# Interface edits in a nanobody designed against a bacterial DUF5615 domain-containing protein

Target sequence, DUF5615 domain-containing protein: MRFLADENVPSRIVSHLVETGHDVVDVKELNASRISDNEVVNLAKKQERALITFDKHFANILQYPPRETCGIIVVRIHPSIWEDVTKALDRFFKESNFDDLKGKLVVLTKKGYRISLK

Starting nanobody (VHH) sequence: QVQLQESGGGLVQAGSSLRLACAATGSTDIIPAMGWYRQAPGKQRGMVAIILYLGSTNYADSVKGRFTISRDNAKNTVYLQMNSLKPEDTATYYCHARLHRFEGGTKYRLDYWGQGTQVTVSS

In silico complex, binder last:
Amino acid sequence: MRFLADENVPSRIVSHLVETGHDVVDVKELNASRISDNEVVNLAKKQERALITFDKHFANILQYPPRETCGIIVVRIHPSIWEDVTKALDRFFKESNFDDLKGKLVVLTKKGYRISLK
Amino acid sequence: QVQLQESGGGLVQAGSSLRLACAATGSTDIIPAMGWYRQAPGKQRGMVAIILYLGSTNYADSVKGRFTISRDNAKNTVYLQMNSLKPEDTATYYCHARLHRFEGGTKYRLDYWGQGTQVTVSS
């Protein structure tokens, strides 16, 4: 899949996604300073990339309607140990077998995942 | 493969201005960093200015306040506005692009260079 990794996604997670065959653009490489949440969403949409983030604000469907996105994965694993996060991601990709995440909101937890209806 | 095409060089008097442009073609990927380097005869190639995809810039001390780098992401084009040119600015100016490539599950960086454009500043 094609992803945009939000600034808050640790580099180890980005590396894991690339190593498992995904095309990932890391926001940390595109600017020296932080960009706004609206800028992140607009970039992901323009680039036709699903957004991966640790910021729960992207799970607000009133502010970020999933139908207006190429997909969003919100990681809600605390503490965010990279092994736990990568295990949860691997499980999601194996079980869901989607071609893309267009119009979907995925909330990833240690116990599993939830896919929001549009 | 990315191809870089520079334009805008020439011969000018000291104190004049020039604007360089460099268009990148042959890639559909985001180009995270673009920039300009220069090399005078007998010297090493040195950084002049770098601009990131979202607008962060870095300049060599010798050009700060005189040169301005900008980019148009829709055109994959980087520009260098060079004001108050000095004879010391005489060099071949090379466009540079740094990209990411994914091959066999590995992400690595590639550097691409233009053929260079000559800037000559006479006193």
């Amino acid at each position: 899949m094609r992803f945009l990794a939000d600034e808050n996604v640790p580099s180890r997670i980005v590396s894991h996604l690339v190593e498992t065959g995904h095309d990932v653009v890391d926001v940390k490489e595109l600017n020296a300073s932080r960009i706004s949440d609206n800028e992140v969403v607009n970039l992901a949409k323009k680039q036709e990339r699903a957004l991966i983030t640790f910021d729960k604000h992207f799970a607000n469907i009133l502010q970020y309607p999933p139908r207006e996105t190429c997909g969003i994965i919100v990681v809600r694993i605390h503490p965010s140990i990279w092994e736990d996060v990568t295990k949860a991601l691997d499980r999601f990709f194996k079980e869901s077998n989607f071609d893309d995440l267009k119009g979907k909101l995925v909330v990833l937890t240690k116990k599993g995942y939830r896919i929001s209806l549009k | 493969q990315v191809q870089l095409q520079e334009s805008g060089g020439g011969l000018v008097q000291a104190g004049s201005s020039l604007r360089l442009a460099c268009a990148a073609t042959g890639s559909t990927d985001i180009i995270p960093a673009m920039g300009w380097y220069r090399q005078a005869p007998g010297k090493q190639r040195g950084m002049v200015a770098i601009i990131l995809y979202l607008g962060s810039t870095n300049y060599a001390d010798s050009v700060k306040g005189r040169f301005t780098i900008s980019r148009d992401n829709a055109k994959n084009t980087v520009y260098l506005q060079m004001n108050s040119l000095k004879p010391e600015d005489t060099a071949t100016y090379y466009c540079h692009a740094r990209l990411h490539r994914f091959e066999g599950g590995t992400k690595y960086r590639l550097d691409y260079w233009g053929q260079g454009t000559q800037v000559t500043v006479s006193s």

The site combined target helix, strand and loop residues. The binder's CDR1 and CDR2 loops gathered around target Leu30 and Asn31, while CDR3 lay against target Val18, Asp23, Val24 and Glu29. Residues were numbered sequentially along each chain, without an antibody numbering scheme.

All structures and binding effects described here were predicted by computation, and none was measured. Each variant was made from, and compared with, the best design up to that point, termed the parent sequence.

## Target Glu29 and the Asn31 loop

P32I/H100K replaced binder Pro32, which rested on target Leu30, and binder His100, which hydrogen-bonded to target Glu29. The variant outperformed the starting design in silico and became the parent sequence. Ile32 touched target Glu29 as well as Leu30, and Lys100 formed a salt bridge with Glu29. Binder Lys107 switched its salt bridge from target Glu29 to Asp23, and binder Phe102 left target Val24 for Gly21 and His22. Broader packing and better charge pairing may both have helped, but their shares could not be separated.

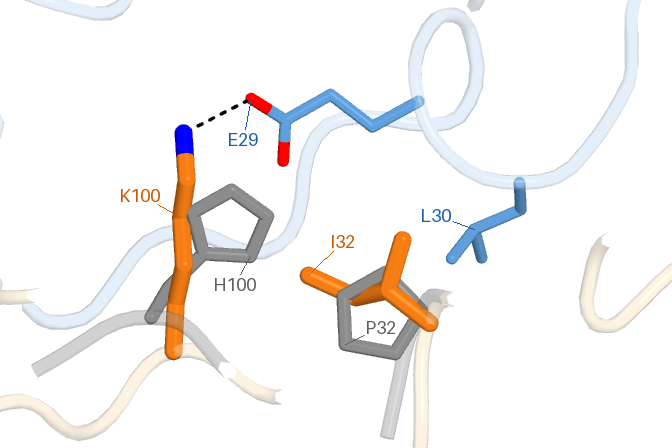
P32I/H100K beside target Glu29 and Leu30, with old side chains gray, new ones orange and target residues blue. Dashes in these pictures mark polar contacts in a single prediction; the text goes by what most predictions agree on, which may be fewer bonds.

S56K/F102S changed CDR2 Ser56, which hydrogen-bonded to target Asn31 and the Ala32 backbone, and CDR3 Phe102, which covered target Val18, Gly21, His22 and Asp23. In silico, it underperformed the parent sequence by a wide margin. No reliable binding geometry emerged. Losing a small hydrogen-bonding side chain, a broad aromatic contact, or both was a plausible cause.

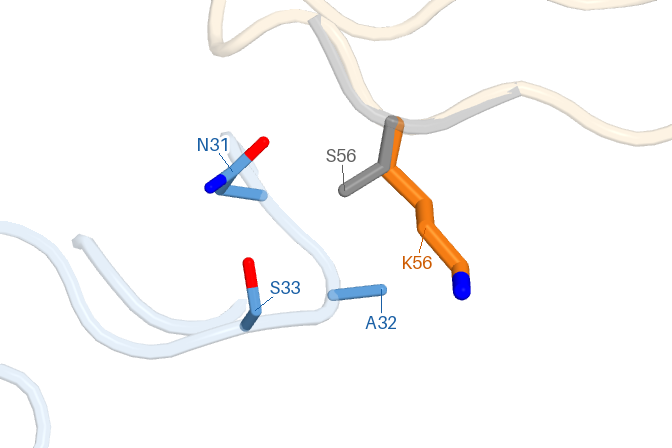
S56K laid onto the parent pose, near target Asn31, Ala32 and Ser33.

In G55D/S56A, the edits fell on binder Gly55, which grazed target Leu30 and Asn31, and on Ser56, the partner of target Asn31 and Ala32. This pair strongly underperformed in silico and could not be placed with confidence. Alanine lacked the serine hydroxyl, and aspartate may have strained a turn that relied on glycine's flexibility.

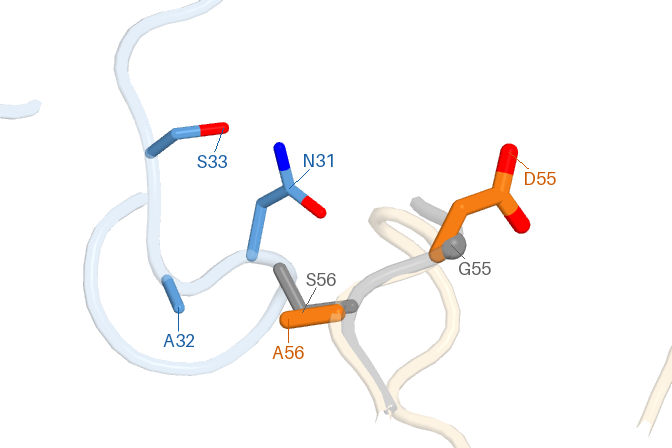
G55D/S56A superposed on the parent pose, with target Asn31, Ala32 and Ser33.

Y53G/S56F removed the ring of CDR2 Tyr53, then lying against target Leu30 and Leu43, and replaced the serine bonded to the target's Asn31 loop. The variant roughly matched the parent sequence in silico and was not carried forward. Its pose differed: Gly53 made no lasting contact, and Phe56 met target Pro10, Phe54, Ser80, Ile81 and Trp82. The new ring apparently suited another, largely hydrophobic patch, so the tie did not show that the original site tolerated these edits.

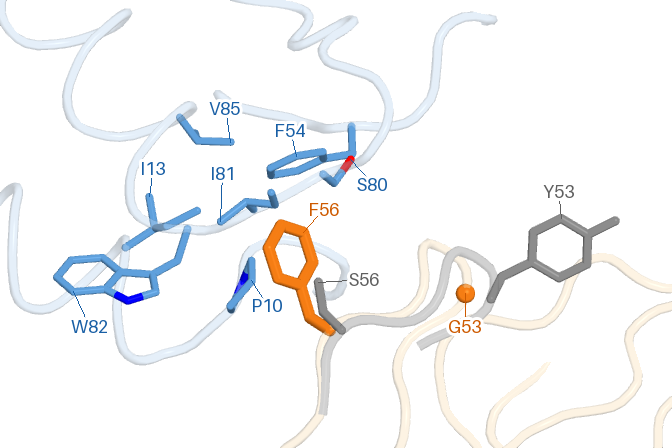
Y53G/S56F with the old binder laid onto the new pose, among target Pro10, Ile13, Phe54, Ser80, Ile81, Trp82 and Val85.

S56D/K100H put an acid in place of the serine facing target Asn31 and restored histidine where binder Lys100 had paired with target Glu29. It underperformed the parent sequence in silico, and its pose was uncertain. Aspartate could not donate a hydrogen bond as serine did, and a mostly neutral histidine probably complemented the target glutamate less well.

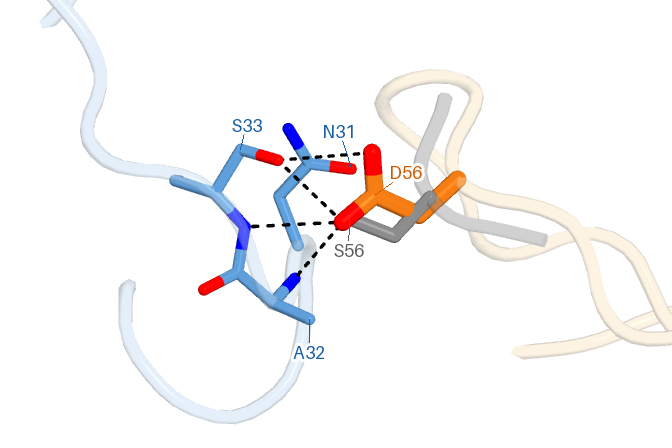
S56D next to target Asn31, Ala32 and Ser33.

## The hydrophobic surface around target Leu30

I32T/L54I altered binder Ile32, in contact with target Glu29 and Leu30, and binder Leu54, which touched target Leu30, Asn31 and Ile35 and shared a backbone hydrogen bond with Leu30. The result was a marked underperformance in silico, with no dependable pose. Threonine offered less nonpolar surface, and isoleucine's branch near the backbone may have fitted poorly at position 54.

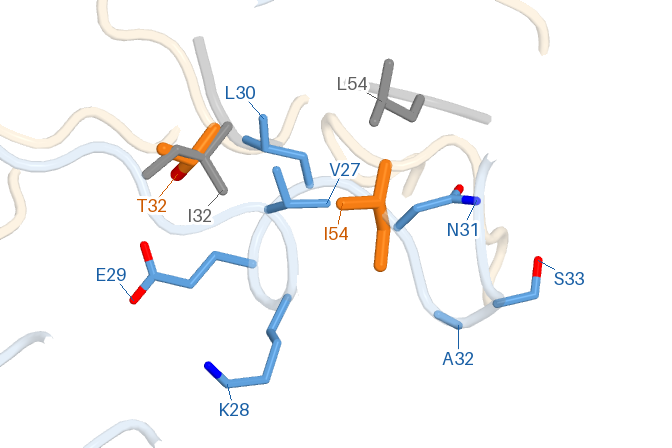
I32T/L54I laid onto the parent pose, along target Val27 through Ser33.

L52F/G105L enlarged CDR2 Leu52, which sat against target Leu30 and Asn31, and CDR3 Gly105, which only brushed target Val18. The variant underperformed heavily in silico. Its placement was unresolved, leaving crowding by the ring and reduced CDR3 flexibility as possible explanations.

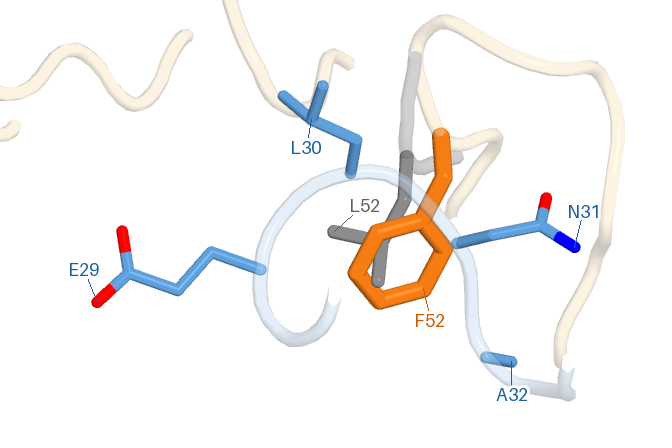
L52F with target Glu29, Leu30, Asn31 and Ala32.

L54F, a single edit, enlarged the CDR2 leucine that touched target Leu30, Asn31 and Ile35. It outperformed the parent sequence in silico and was carried forward. Binder Phe54 kept those contacts and the backbone hydrogen bond while also reaching target Glu39 and Leu43, and binder Ile30 gained contact with Leu43 too. The ring likely buried more surface by spanning the gap from Leu30 to the neighbouring target helix.

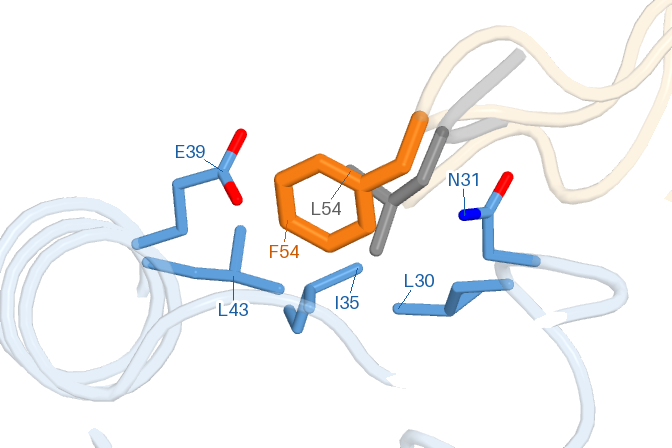
L54F among target Leu30, Asn31, Ile35, Glu39 and Leu43.

L52I exchanged the binder leucine lying on target Leu30 and Asn31 for its isomer. In silico, this edit alone underperformed by a large margin. Ile52 kept Leu30 but lost Asn31, binder Ser56 lost its packing and backbone hydrogen bond to Asn31, and binder Ile32 parted from target Glu29. With size and hydrophobicity essentially unchanged, shape was the probable cause: branching closer to the backbone appeared to unsettle the surrounding contacts.

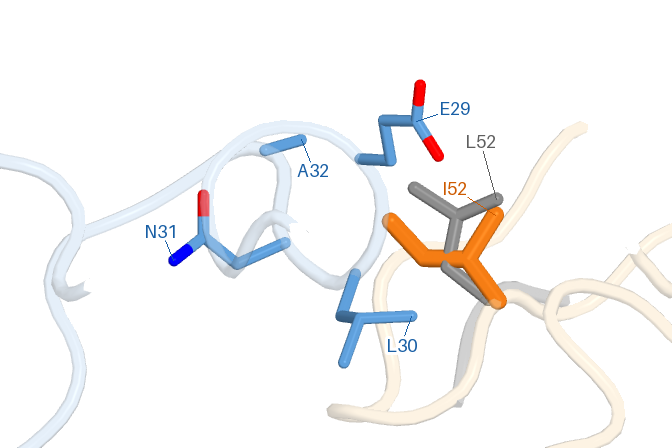
L52I beside target Glu29, Leu30, Asn31 and Ala32.

I32F/S56Y placed aromatic rings at binder Ile32, which touched target Glu29 and Leu30, and binder Ser56, which bonded to target Asn31 and Ala32. The parent sequence far outperformed this variant in silico. No trustworthy pose was obtained, and either ring may have been too bulky for its position.

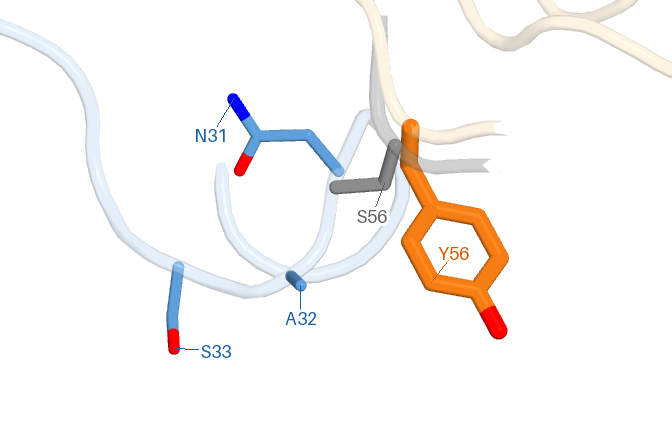
S56Y near target Asn31, Ala32 and Ser33.

L52G/S56D changed two binder neighbours of target Asn31: Leu52, which also contacted target Leu30, and the hydrogen-bonding Ser56. It underperformed severely in silico and yielded no well-defined complex. Glycine presumably left a gap beside Leu30, while aspartate may have disrupted the polar contacts.

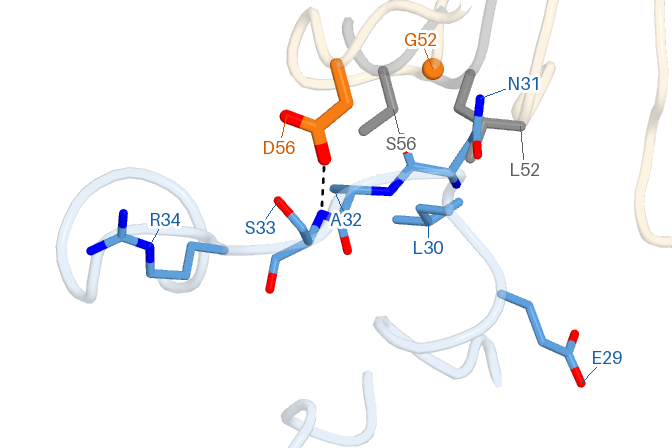
L52G/S56D alongside target Glu29 through Arg34.

## Target Val25, Val18 and the adjoining surface

I30T/I32V shortened two CDR1 isoleucines, Ile30 against target Val25, Leu30, Leu43 and Gln47, and Ile32 against target Glu29 and Leu30. Together the edits greatly underperformed in silico. The pose was indeterminate, but the result was consistent with a need for ample nonpolar bulk over this mostly aliphatic patch.

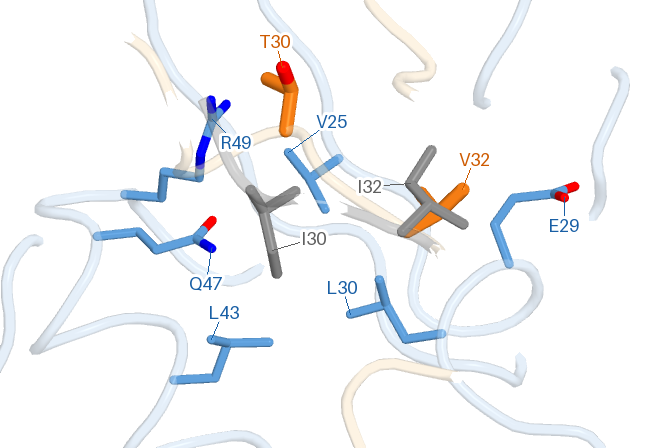
I30T/I32V with target Val25, Glu29, Leu30, Leu43, Gln47 and Arg49.

S56H/F102T replaced the binder serine at the target's Asn31 loop and the phenylalanine spanning target Val18, Gly21, His22 and Asp23. A large underperformance in silico followed, without a credible pose. Like S56K/F102S, it enlarged position 56 while removing the CDR3 ring, so either edit could have been responsible.

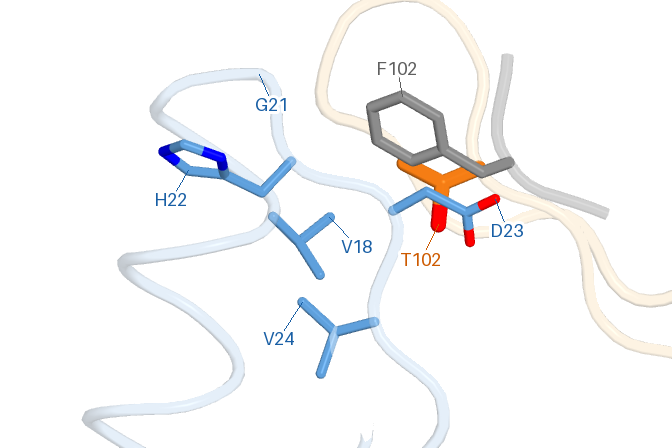
F102T facing target Val18, Gly21, His22, Asp23 and Val24.

In I30Y/S56D, tyrosine replaced the binder isoleucine set among target Val25, Leu30, Leu43 and Gln47, and aspartate replaced the serine bonded to target Asn31. This variant sharply underperformed in silico, and its contacts could not be assigned. Tyrosine may have overfilled the patch, although S56D had already appeared in poorer variants and might have sufficed alone.

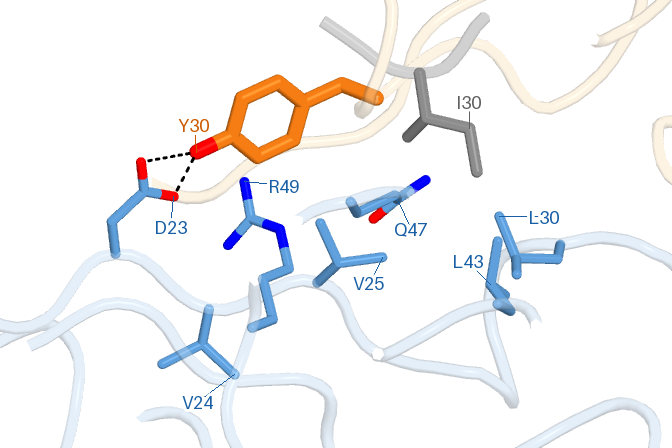
I30Y among target Asp23, Val24, Val25, Leu30, Leu43, Gln47 and Arg49.

## Target Leu30 and the rim at Arg49

I32N/L52P substituted binder Ile32 and Leu52, which both leaned on target Leu30 and touched target Glu29 and Asn31, respectively. In silico, the parent sequence outperformed it by far. The model settled on no clear pose. Asparagine put a polar amide at a hydrophobic contact, and proline may have distorted the CDR2 backbone.

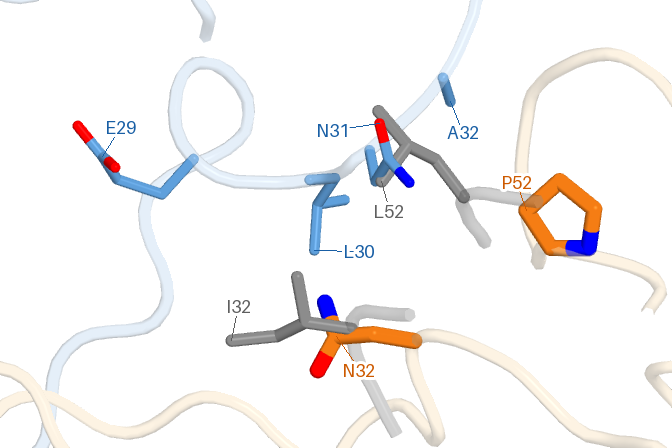
I32N/L52P near target Glu29, Leu30, Asn31 and Ala32.

Y53G/S56K removed the binder tyrosine resting on target Leu30 and Leu43 and put lysine in place of the serine at target Asn31 and Ala32. It underperformed substantially in silico, with no reliable placement. Y53G had earlier tied when paired with S56F, and lysine perhaps could not support that alternative hydrophobic pose, although the parent sequence had also changed since then.

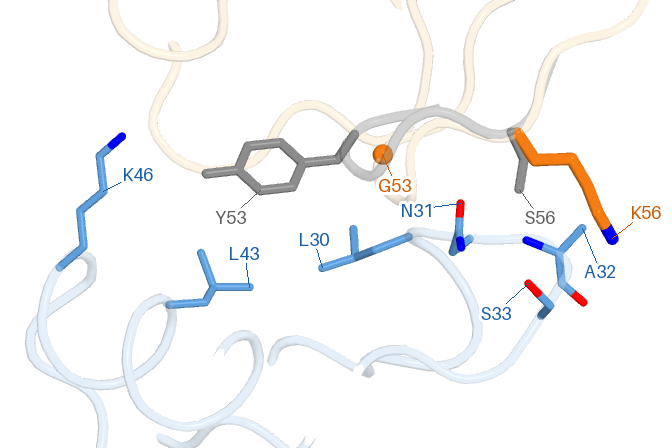
Y53G/S56K laid onto the parent pose, with target Leu30, Asn31, Ala32, Ser33, Leu43 and Lys46.

D29E/T106K edited CDR1 Asp29, which had no persistent target contact, and CDR3 Thr106, which skimmed target Val18. The variant outperformed the parent sequence in silico and replaced it. Binder Glu29 formed a salt bridge with target Arg49, although it also approached the like charge of target Asp23. Lys106 still only skimmed Val18. Glutamate's longer reach offered the more visible explanation, but neither edit was tested alone.

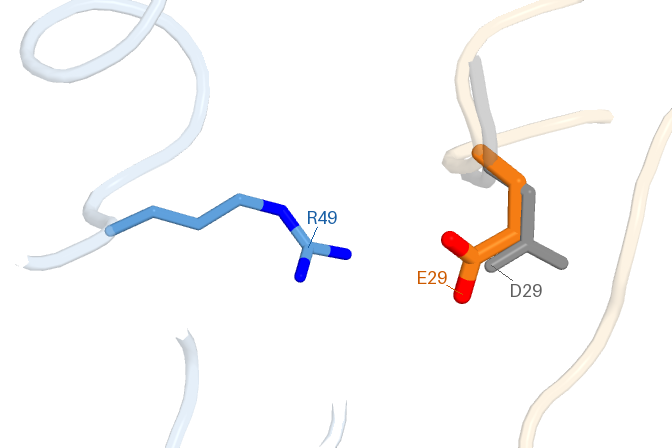
D29E beside target Arg49.

## The assembled interface

The best design carried D29E/P32I/L54F/H100K/T106K. It far outperformed the starting nanobody in silico, and its interface was predicted with moderate confidence.

Final sequence: QVQLQESGGGLVQAGSSLRLACAATGSTEIIIAMGWYRQAPGKQRGMVAIILYFGSTNYADSVKGRFTISRDNAKNTVYLQMNSLKPEDTATYYCHARLKRFEGGKKYRLDYWGQGTQVTVSS

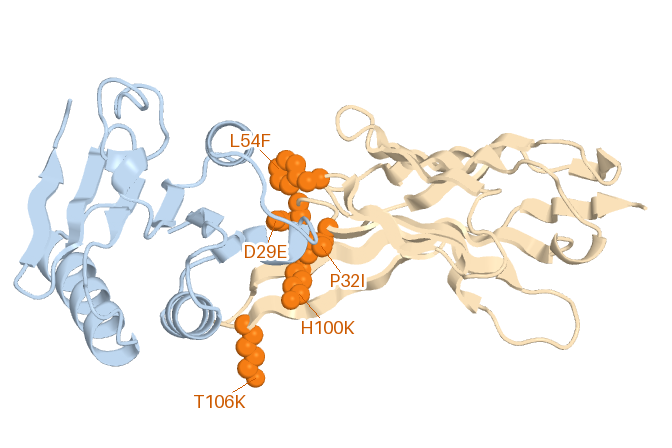
The whole final complex, with the target pale blue, the binder pale orange and side chains that differ from the start as orange spheres.

The predictions favored a hydrophobic cluster around target Leu30, built from binder Ile30, Ile32, Leu52, Tyr53 and Phe54, with backbone hydrogen bonds from the last two. Single edits gave the firmest guidance: phenylalanine over leucine at position 54, reaching target Glu39 and Leu43, and leucine over isoleucine at position 52. Beside this cluster, the models favored a small hydrogen-bonding serine at binder position 56 for target Asn31 and Ala32. No variant lacking it confidently retained the original pose, although each carried a second edit.

At the rim, the favored design kept the aromatic binder Phe102 over target Val18 and His22 and met target charges with long, oppositely charged side chains: binder Lys100 for target Glu29, binder Lys107 for target Asp23, and binder Glu29 for target Arg49. On the weaker evidence of paired edits, the predictions argued against smaller, polar or aromatic replacements for binder Ile30 and Ile32, glycine, proline or phenylalanine at position 52, and small polar residues in place of Phe102.